Residue replacements in an antibody Fv modelled against an Actinomycetes XRE family transcriptional regulator

Target, an XRE family transcriptional regulator (residues written without a prefix): MTNHPAVEQVASEVRAAMARKRKTANDLASVLKMSPHTAGSRLNAKVPFNVVEIDVIARWLDVDPATLLPSMQALAPSSPAGAA

Starting Fv (heavy-chain residues prefixed H: and light-chain residues L:, each chain numbered sequentially): VH: EVQLQQSGAELVKPGASVKLSCTASGFSITNSLIHWVKQRPEKGLEWIGRIWVGSGSIKYDPKFQDKATITADTSSNTAYLQLSSLTSEDTAVYYCAGVYNGGLSYWGQGTTLTVSS VL: DIQMTQSPASLSASVGETVTITCRASGNVDKHLAWYQQKQGKSPQLLVYNAKNLADGVPSRFSGSGSGTQYSLKINSLQPEDFGSYYCQHLLQAPNTFGGGTKLEIK

A model of the two together, with the target as the first chain:
Amino acid sequence: MTNHPAVEQVASEVRAAMARKRKTANDLASVLKMSPHTAGSRLNAKVPFNVVEIDVIARWLDVDPATLLPSMQALAPSSPAGAA
Amino acid sequence: EVQLQQSGAELVKPGASVKLSCTASGFSITNSLIHWVKQRPEKGLEWIGRIWVGSGSIKYDPKFQDKATITADTSSNTAYLQLSSLTSEDTAVYYCAGVYNGGLSYWGQGTTLTVSS
Amino acid sequence: DIQMTQSPASLSASVGETVTITCRASGNVDKHLAWYQQKQGKSPQLLVYNAKNLADGVPSRFSGSGSGTQYSLKINSLQPEDFGSYYCQHLLQAPNTFGGGTKLEIK
């Protein structure tokens, strides 16, 4: 079962940012205080990252959060607020 | 239609403070990145800072860290820029802008601030 | 902090000409680079995001390119409405600094 295309786009940007800093899925699990399995689910777009998790990741990787959100389509006029 | 509507022009005296507003319509600012940009007369654009409203994360250019305070109020869908201890150097147009596609996609119309004794 | 050096500061060109504006970052911004157009008395408008993607409604005669620290905006076949000021901005990390701007004037 696949999520909204934006979920995969975010996961892809997180993976790319981690790769630039040579961080692993285990490192992500540690910084988000979750199991490696749970972190893996986010990295593979099975579960979307939330705003707090993206903020933590952005601070951890020293990047602007917009770099992890390739478009704010989830925040655009057809925002998730209307999607339930 | 997505819009950022900014408050009207301000004429203030040196030493005062001012609070500029930027109200969004057509979207919720709750999960938005709202930036503030300064442009002095016939000068370029200067980045002041930004707020990620939902997370509460705020960043400033160090040049503005003791001058500017960025806040937001989700109930009124409004972001604010407060400028303190005003001097003639603060005379400028101030823009708010929202991120959509990896850039500042939506711009307010600008608020002209004039600091004059 | 990453600084953006934009050149040229001003440029005169005729309708129909092709021009190129460059932006150099003091550190790698990894394609997190935007271009804006500002006409006199108006708010800036986004032209290009992530170095090469055109914003909605921007004519295809505009194109962005570059990577790392070196970026360019190219305007093919200039039209009268293209004259104005152009700015680059990086969005990799705070502060998200702008270049100094390029004023594009009709010859």

All structures and changes in binding were predicted by computation, and none was checked experimentally.

Mutant 1. H:p.Ser55Trp and H:p.Val99Trp were introduced into the starting design, where H:Ser55 in CDR-H2 lay against target Asp55 and H:Val99 in CDR-H3 against Met72. Predicted affinity fell sharply, and the starting design remained the current lead. No reliable binding pose emerged. Either bulky indole may have overfilled its site.

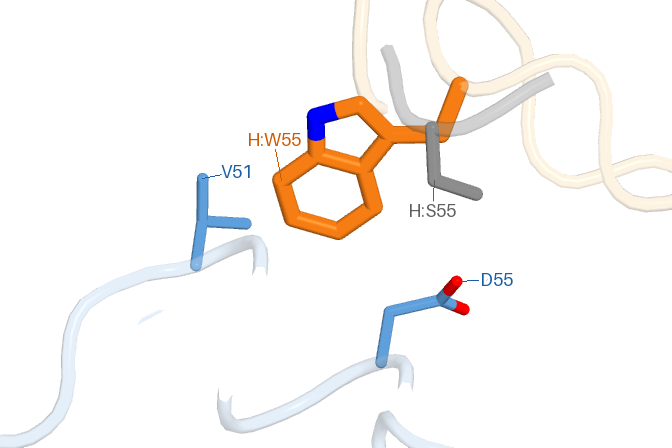
H:p.Ser55Trp near target Val51 and Asp55, with the old side chain gray, the new one orange and target residues blue. In every panel, a dashed line is a polar contact in that particular model; the discussion ignores those that don't recur across predictions.

Mutant 2. H:p.Asn31Ile was paired with L:p.Leu92Lys. H:Asn31 in CDR-H1 had grazed Val51 and Met72, while L:Leu92 in CDR-L3 had formed a backbone-to-backbone hydrogen bond with Asp64. The predicted effect was strongly negative, and both were dropped. The Fv could not be placed with confidence, so no contacts explained the loss.

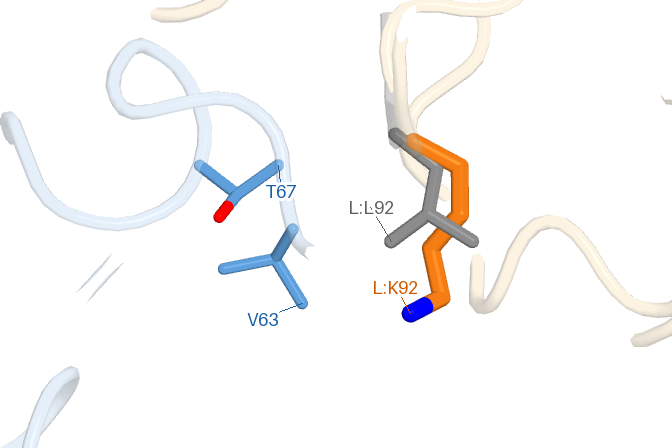
L:p.Leu92Lys near target Val63 and Thr67.

Mutant 3. H:p.Tyr100Lys and L:p.His32Phe came next. H:Tyr100 in CDR-H3 had made a backbone-to-backbone hydrogen bond with Met72 and leaned on Gln73, and L:His32 in CDR-L1 had rested against Thr67. The mutant outperformed the starting design in silico and became the current lead. H:Lys100 kept the backbone bond but left Gln73, L:Phe32 stayed against Thr67, and H:Asn101 gained a hydrogen bond to the Pro70 backbone. That bond or a less polar ring beside Thr67 may have contributed, but neither replacement was isolated.

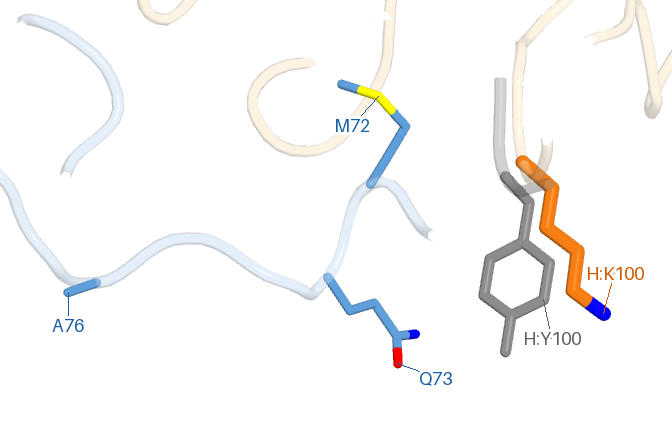
H:p.Tyr100Lys near target Met72, Gln73 and Ala76.

Mutant 4. H:p.Gly54Phe replaced a CDR-H2 glycine that had only brushed Val51. Predicted affinity rose, and this mutant became the current lead. The ring settled against Val51 and Val52, although H:Trp52 lost contact with Leu75. Covering these nonpolar helix residues, which glycine could scarcely reach, probably accounted for the gain.

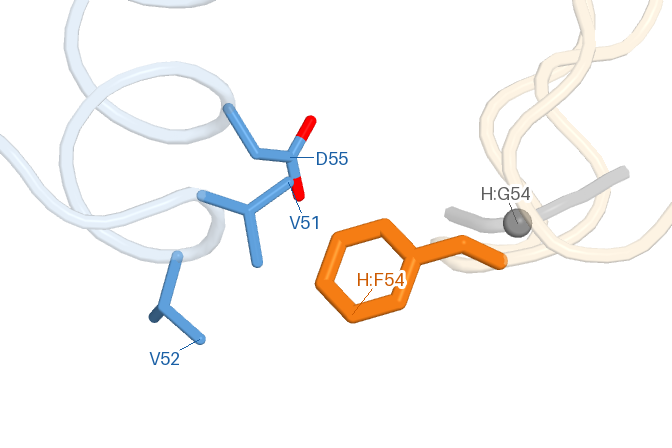
H:p.Gly54Phe near target Val51, Val52 and Asp55.

Mutant 5. H:p.Trp52Leu altered a CDR-H2 residue that had spanned Val51, Asp55, Pro65 and Met72. The mutant was expected to be a weaker binder, so tryptophan was retained. Leucine reached Asp55 and Pro65 but lost Val51 and Met72, suggesting that this broad, largely nonpolar surface needed the area of an indole.

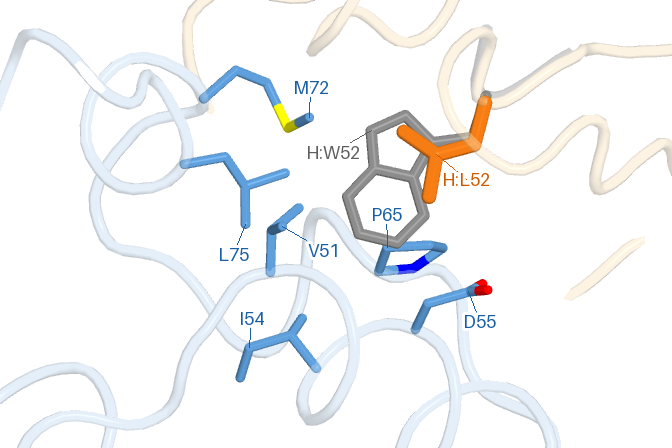
H:p.Trp52Leu near target Val51, Asp55, Pro65 and Met72.

Mutant 6. H:p.Phe54Tyr was combined with L:p.Leu92Gln. H:Phe54 had covered Val51 and Val52, and L:Leu92 had bonded to Asp64 through its backbone. The pair underperformed the current lead by a wide margin in silico and was discarded. No dependable pose was found. As in mutant 2, a polar side chain had displaced L:Leu92, hinting that leucine mattered there, although the added hydroxyl at H:54 could also have been responsible.

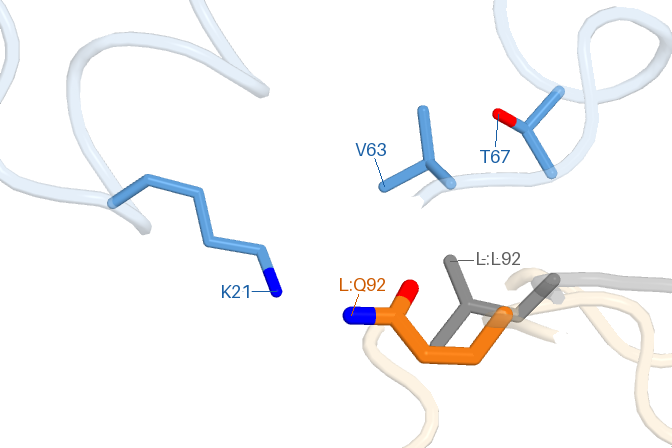
L:p.Leu92Gln near target Lys21, Val63 and Thr67.

Mutant 7. H:p.Asn31Tyr and H:p.Ser57Tyr were made together. In the current lead, H:Asn31 touched Leu75 and hydrogen-bonded to its backbone, while H:Ser57 in CDR-H2 skimmed Asp55 and Arg59. The predicted effect was positive, and both were carried forward. H:Tyr31 traded Leu75 for Val51, and H:Tyr57 lay across Ala58, Arg59 and Pro65. H:Ser55 also gained hydrogen bonds to Asp55 and Arg59, and H:Trp52 reached Leu69. Wider aromatic coverage and a better-seated CDR-H2 plausibly contributed, though the credit could not be divided.

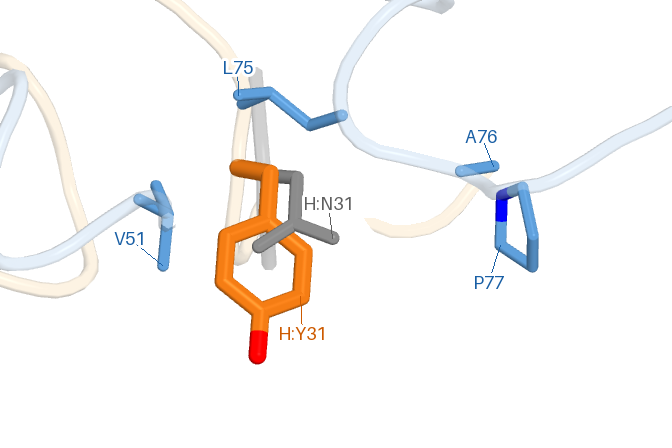
H:p.Asn31Tyr near target Val51, Leu75, Ala76 and Pro77.

Mutant 8. H:p.Ser55Tyr changed the serine that now sat against Asp55 and hydrogen-bonded to both Asp55 and Arg59, engaging the latter through its backbone as well. Predicted affinity fell steeply, and serine stayed. The model gave no trustworthy pose. Together with mutant 1, this suggested that a large ring did not fit so close to the target helix.

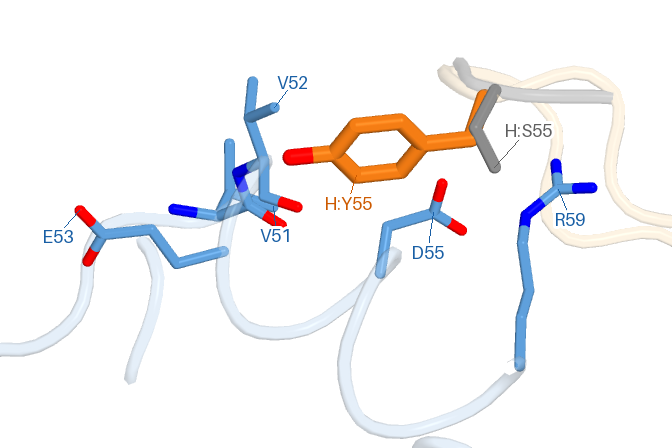
H:p.Ser55Tyr, overlaid on the pose of the current lead, near target Val51, Asp55 and Arg59.

Mutant 9. H:p.Ser55Asn and H:p.Tyr57Asn replaced the serine bonded to Asp55 and Arg59 and the tyrosine covering Ala58, Arg59 and Pro65. The combination was expected to hurt binding and was not kept. Both asparagines hydrogen-bonded to Asp55, but H:Asn55 held Arg59 only through its backbone, and H:Asn57 touched Arg59 without reaching Ala58 or Pro65. The added polar contact apparently did not repay these losses, even with H:Phe54 regaining Val52, which it had since left.

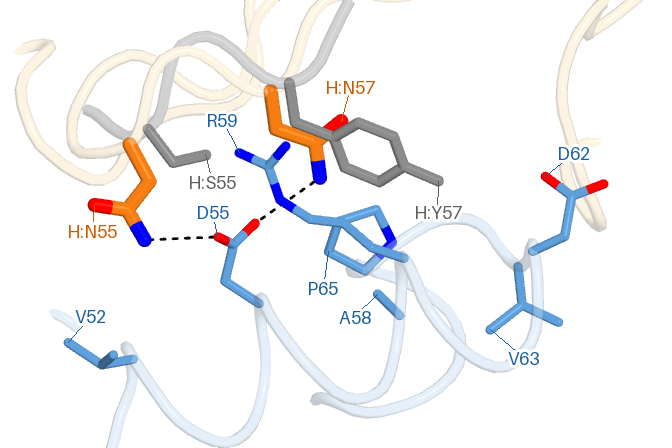
H:p.Tyr57Asn and H:p.Ser55Asn near target Asp55, Ala58, Arg59 and Pro65.

Mutant 10. H:p.Val99Met and L:p.Phe32Tyr changed residues that had rested on Met72 and Thr67, respectively. The mutant underperformed in silico, leaving the current lead in place. Both contacts survived, H:Met99 also reached Ala66, L:Tyr32 hydrogen-bonded to Glu13, and the H:Lys100 backbone bonded to Ser71. L:Asp30, however, no longer lay snugly against Arg20. With more gained than lost, the contacts did not readily explain the result.

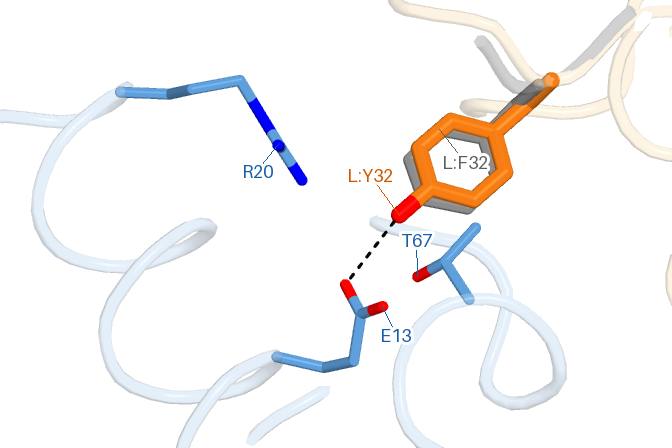
L:p.Phe32Tyr near target Glu13, Arg20 and Thr67.

Mutant 11. H:p.Tyr31Phe removed the hydroxyl from the ring lying against Val51. Predicted affinity was essentially unchanged, and tyrosine was retained. Phenylalanine made the same contact, implying that the hydroxyl added little.

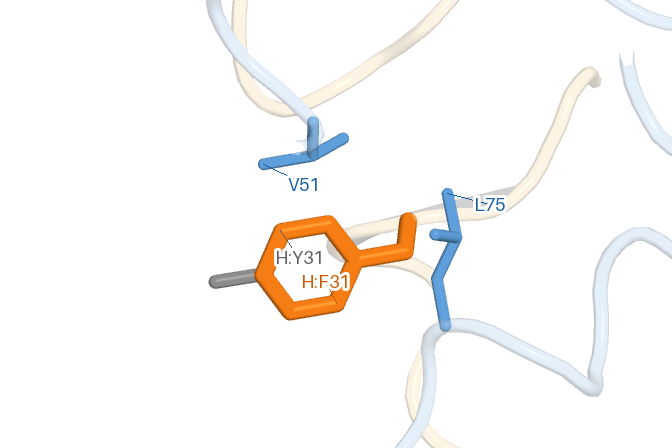
H:p.Tyr31Phe near target Val51 and Leu75.

Mutant 12. H:p.Arg50Tyr was paired with H:p.Ser55Gly. H:Arg50 in CDR-H2 had formed a salt bridge with Asp64, and H:Ser55 had bonded to Asp55 and Arg59. The mutant was expected to be a much weaker binder and was set aside. H:Tyr50 and L:Asn96 offered Asp64 neutral hydrogen bonds, while H:Gly55 kept only the backbone bond to Arg59. H:Tyr31 gained Ala76, but H:Trp52 lost Leu69 and H:Phe54 lost a contact with Asp55. Removing the charge pair, the serine hydroxyl or both was the likely cost.

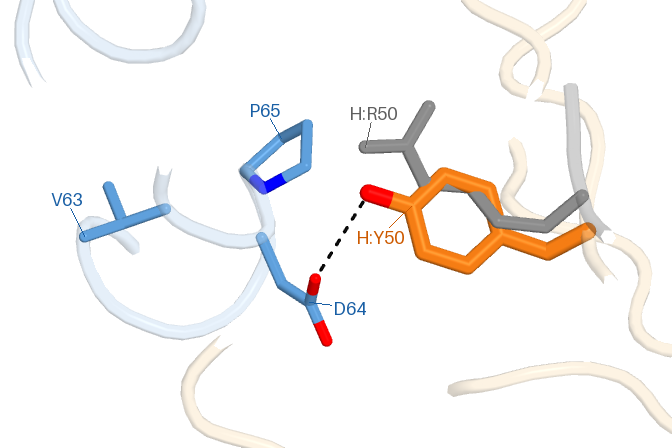
H:p.Arg50Tyr near target Val63, Asp64 and Pro65.

Mutant 13. H:p.Tyr31Arg and H:p.Arg50Lys replaced the ring on Val51 and the salt-bridge partner of Asp64. The predicted effect was markedly negative, and neither was kept. H:Lys50 preserved the salt bridge, but H:Arg31 left Val51 and only grazed Met72 and Ala74. H:Leu33 lost Pro65 and Ala66, and H:Phe54 lost Asp55. A charge may have suited the Val51 surface poorly, or lysine may have failed to reproduce arginine's geometry.

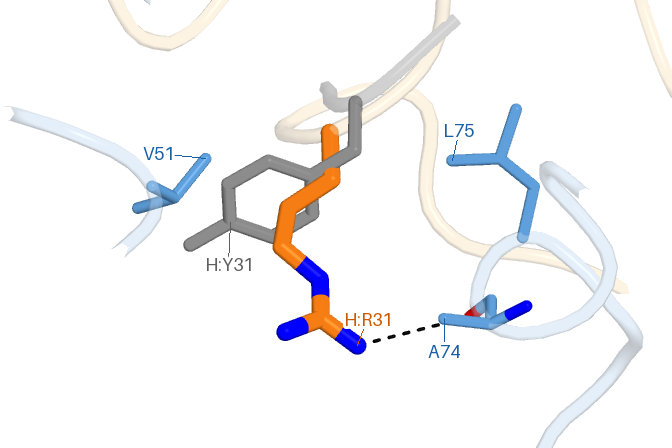
H:p.Tyr31Arg near target Val51, Ala74 and Leu75.

Mutant 14. H:p.Lys100Arg exchanged a residue that had engaged Met72 through a backbone hydrogen bond. The predicted effect was neutral, so lysine remained. Arginine kept that bond and added contact with Gln73. Tyrosine had done both too, suggesting that the backbone mattered more here than reaching Gln73.

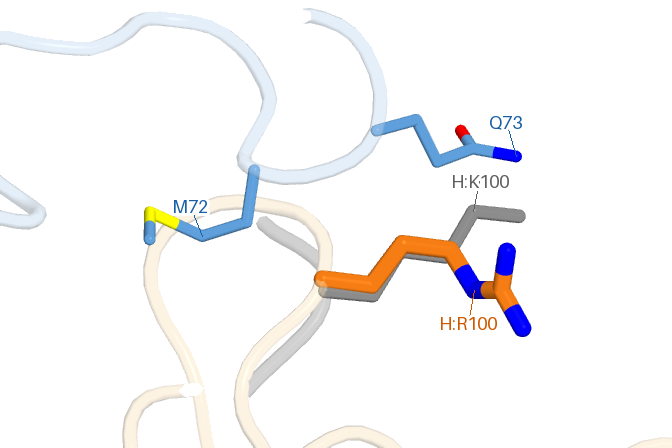
H:p.Lys100Arg near target Met72 and Gln73.

Mutant 15. L:p.Phe32Ala removed the ring resting on Thr67. Predicted affinity fell, and phenylalanine was kept. Alanine hardly reached Thr67, and neighbouring L:Lys31 lost its salt bridge with Glu13, although H:Tyr31 gained Ala76. The ring probably both covered Thr67 and helped position CDR-L1.

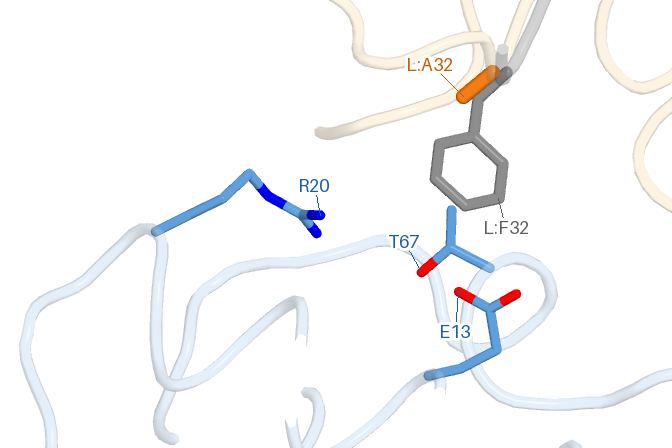
L:p.Phe32Ala near target Glu13, Arg20 and Thr67.

The best design overall was mutant 7, carrying H:p.Asn31Tyr, H:p.Gly54Phe, H:p.Ser57Tyr, H:p.Tyr100Lys and L:p.His32Phe. It had a confidently modelled interface and was expected to be a far stronger binder than the starting design.

Final Fv: VH: EVQLQQSGAELVKPGASVKLSCTASGFSITYSLIHWVKQRPEKGLEWIGRIWVFSGYIKYDPKFQDKATITADTSSNTAYLQLSSLTSEDTAVYYCAGVKNGGLSYWGQGTTLTVSS VL: DIQMTQSPASLSASVGETVTITCRASGNVDKFLAWYQQKQGKSPQLLVYNAKNLADGVPSRFSGSGSGTQYSLKINSLQPEDFGSYYCQHLLQAPNTFGGGTKLEIK

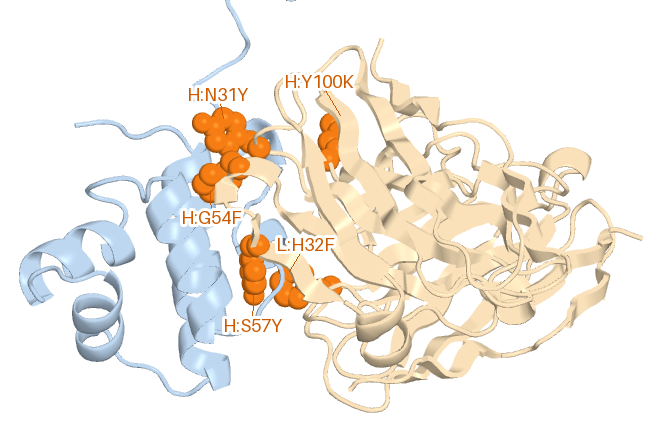
The final complex, with the target pale blue, the binder pale orange and side chains differing from the start shown as orange spheres.

The predictions favored aromatic coverage of the target's nonpolar surface. Tryptophan at H:52 spanned Val51, Ile54, Pro65, Leu69, Met72 and Leu75, flanked by phenylalanine at H:54 and tyrosine or phenylalanine at H:31, both against Val51. Tyrosine at H:57 covered Ala58, Arg59 and Pro65, and phenylalanine at L:32 covered Thr67. Aliphatic H:Leu33 and H:Val99 added contact with Met72.

The favored polar anchors were a small serine at H:55 between Asp55 and Arg59, and arginine at H:50 opposite Asp64. Further salt bridges joined H:Lys59 to Asp62, L:Asp30 to Arg20 and L:Lys31 to Glu13, though these binder residues were never varied. Backbone bonds from L:Leu92 to Asp64 and from H:100 to Met72 persisted, with lysine or arginine serving equally at H:100, and H:Asn101 held the Pro70 backbone.

The predictions argued most directly against a bulky ring at H:55 and against shrinking H:Trp52 or L:Phe32. On evidence from paired replacements only, they also disfavored polar residues at L:92, isoleucine or arginine at H:31, larger side chains at H:99, and replacing H:Arg50 or H:Tyr57.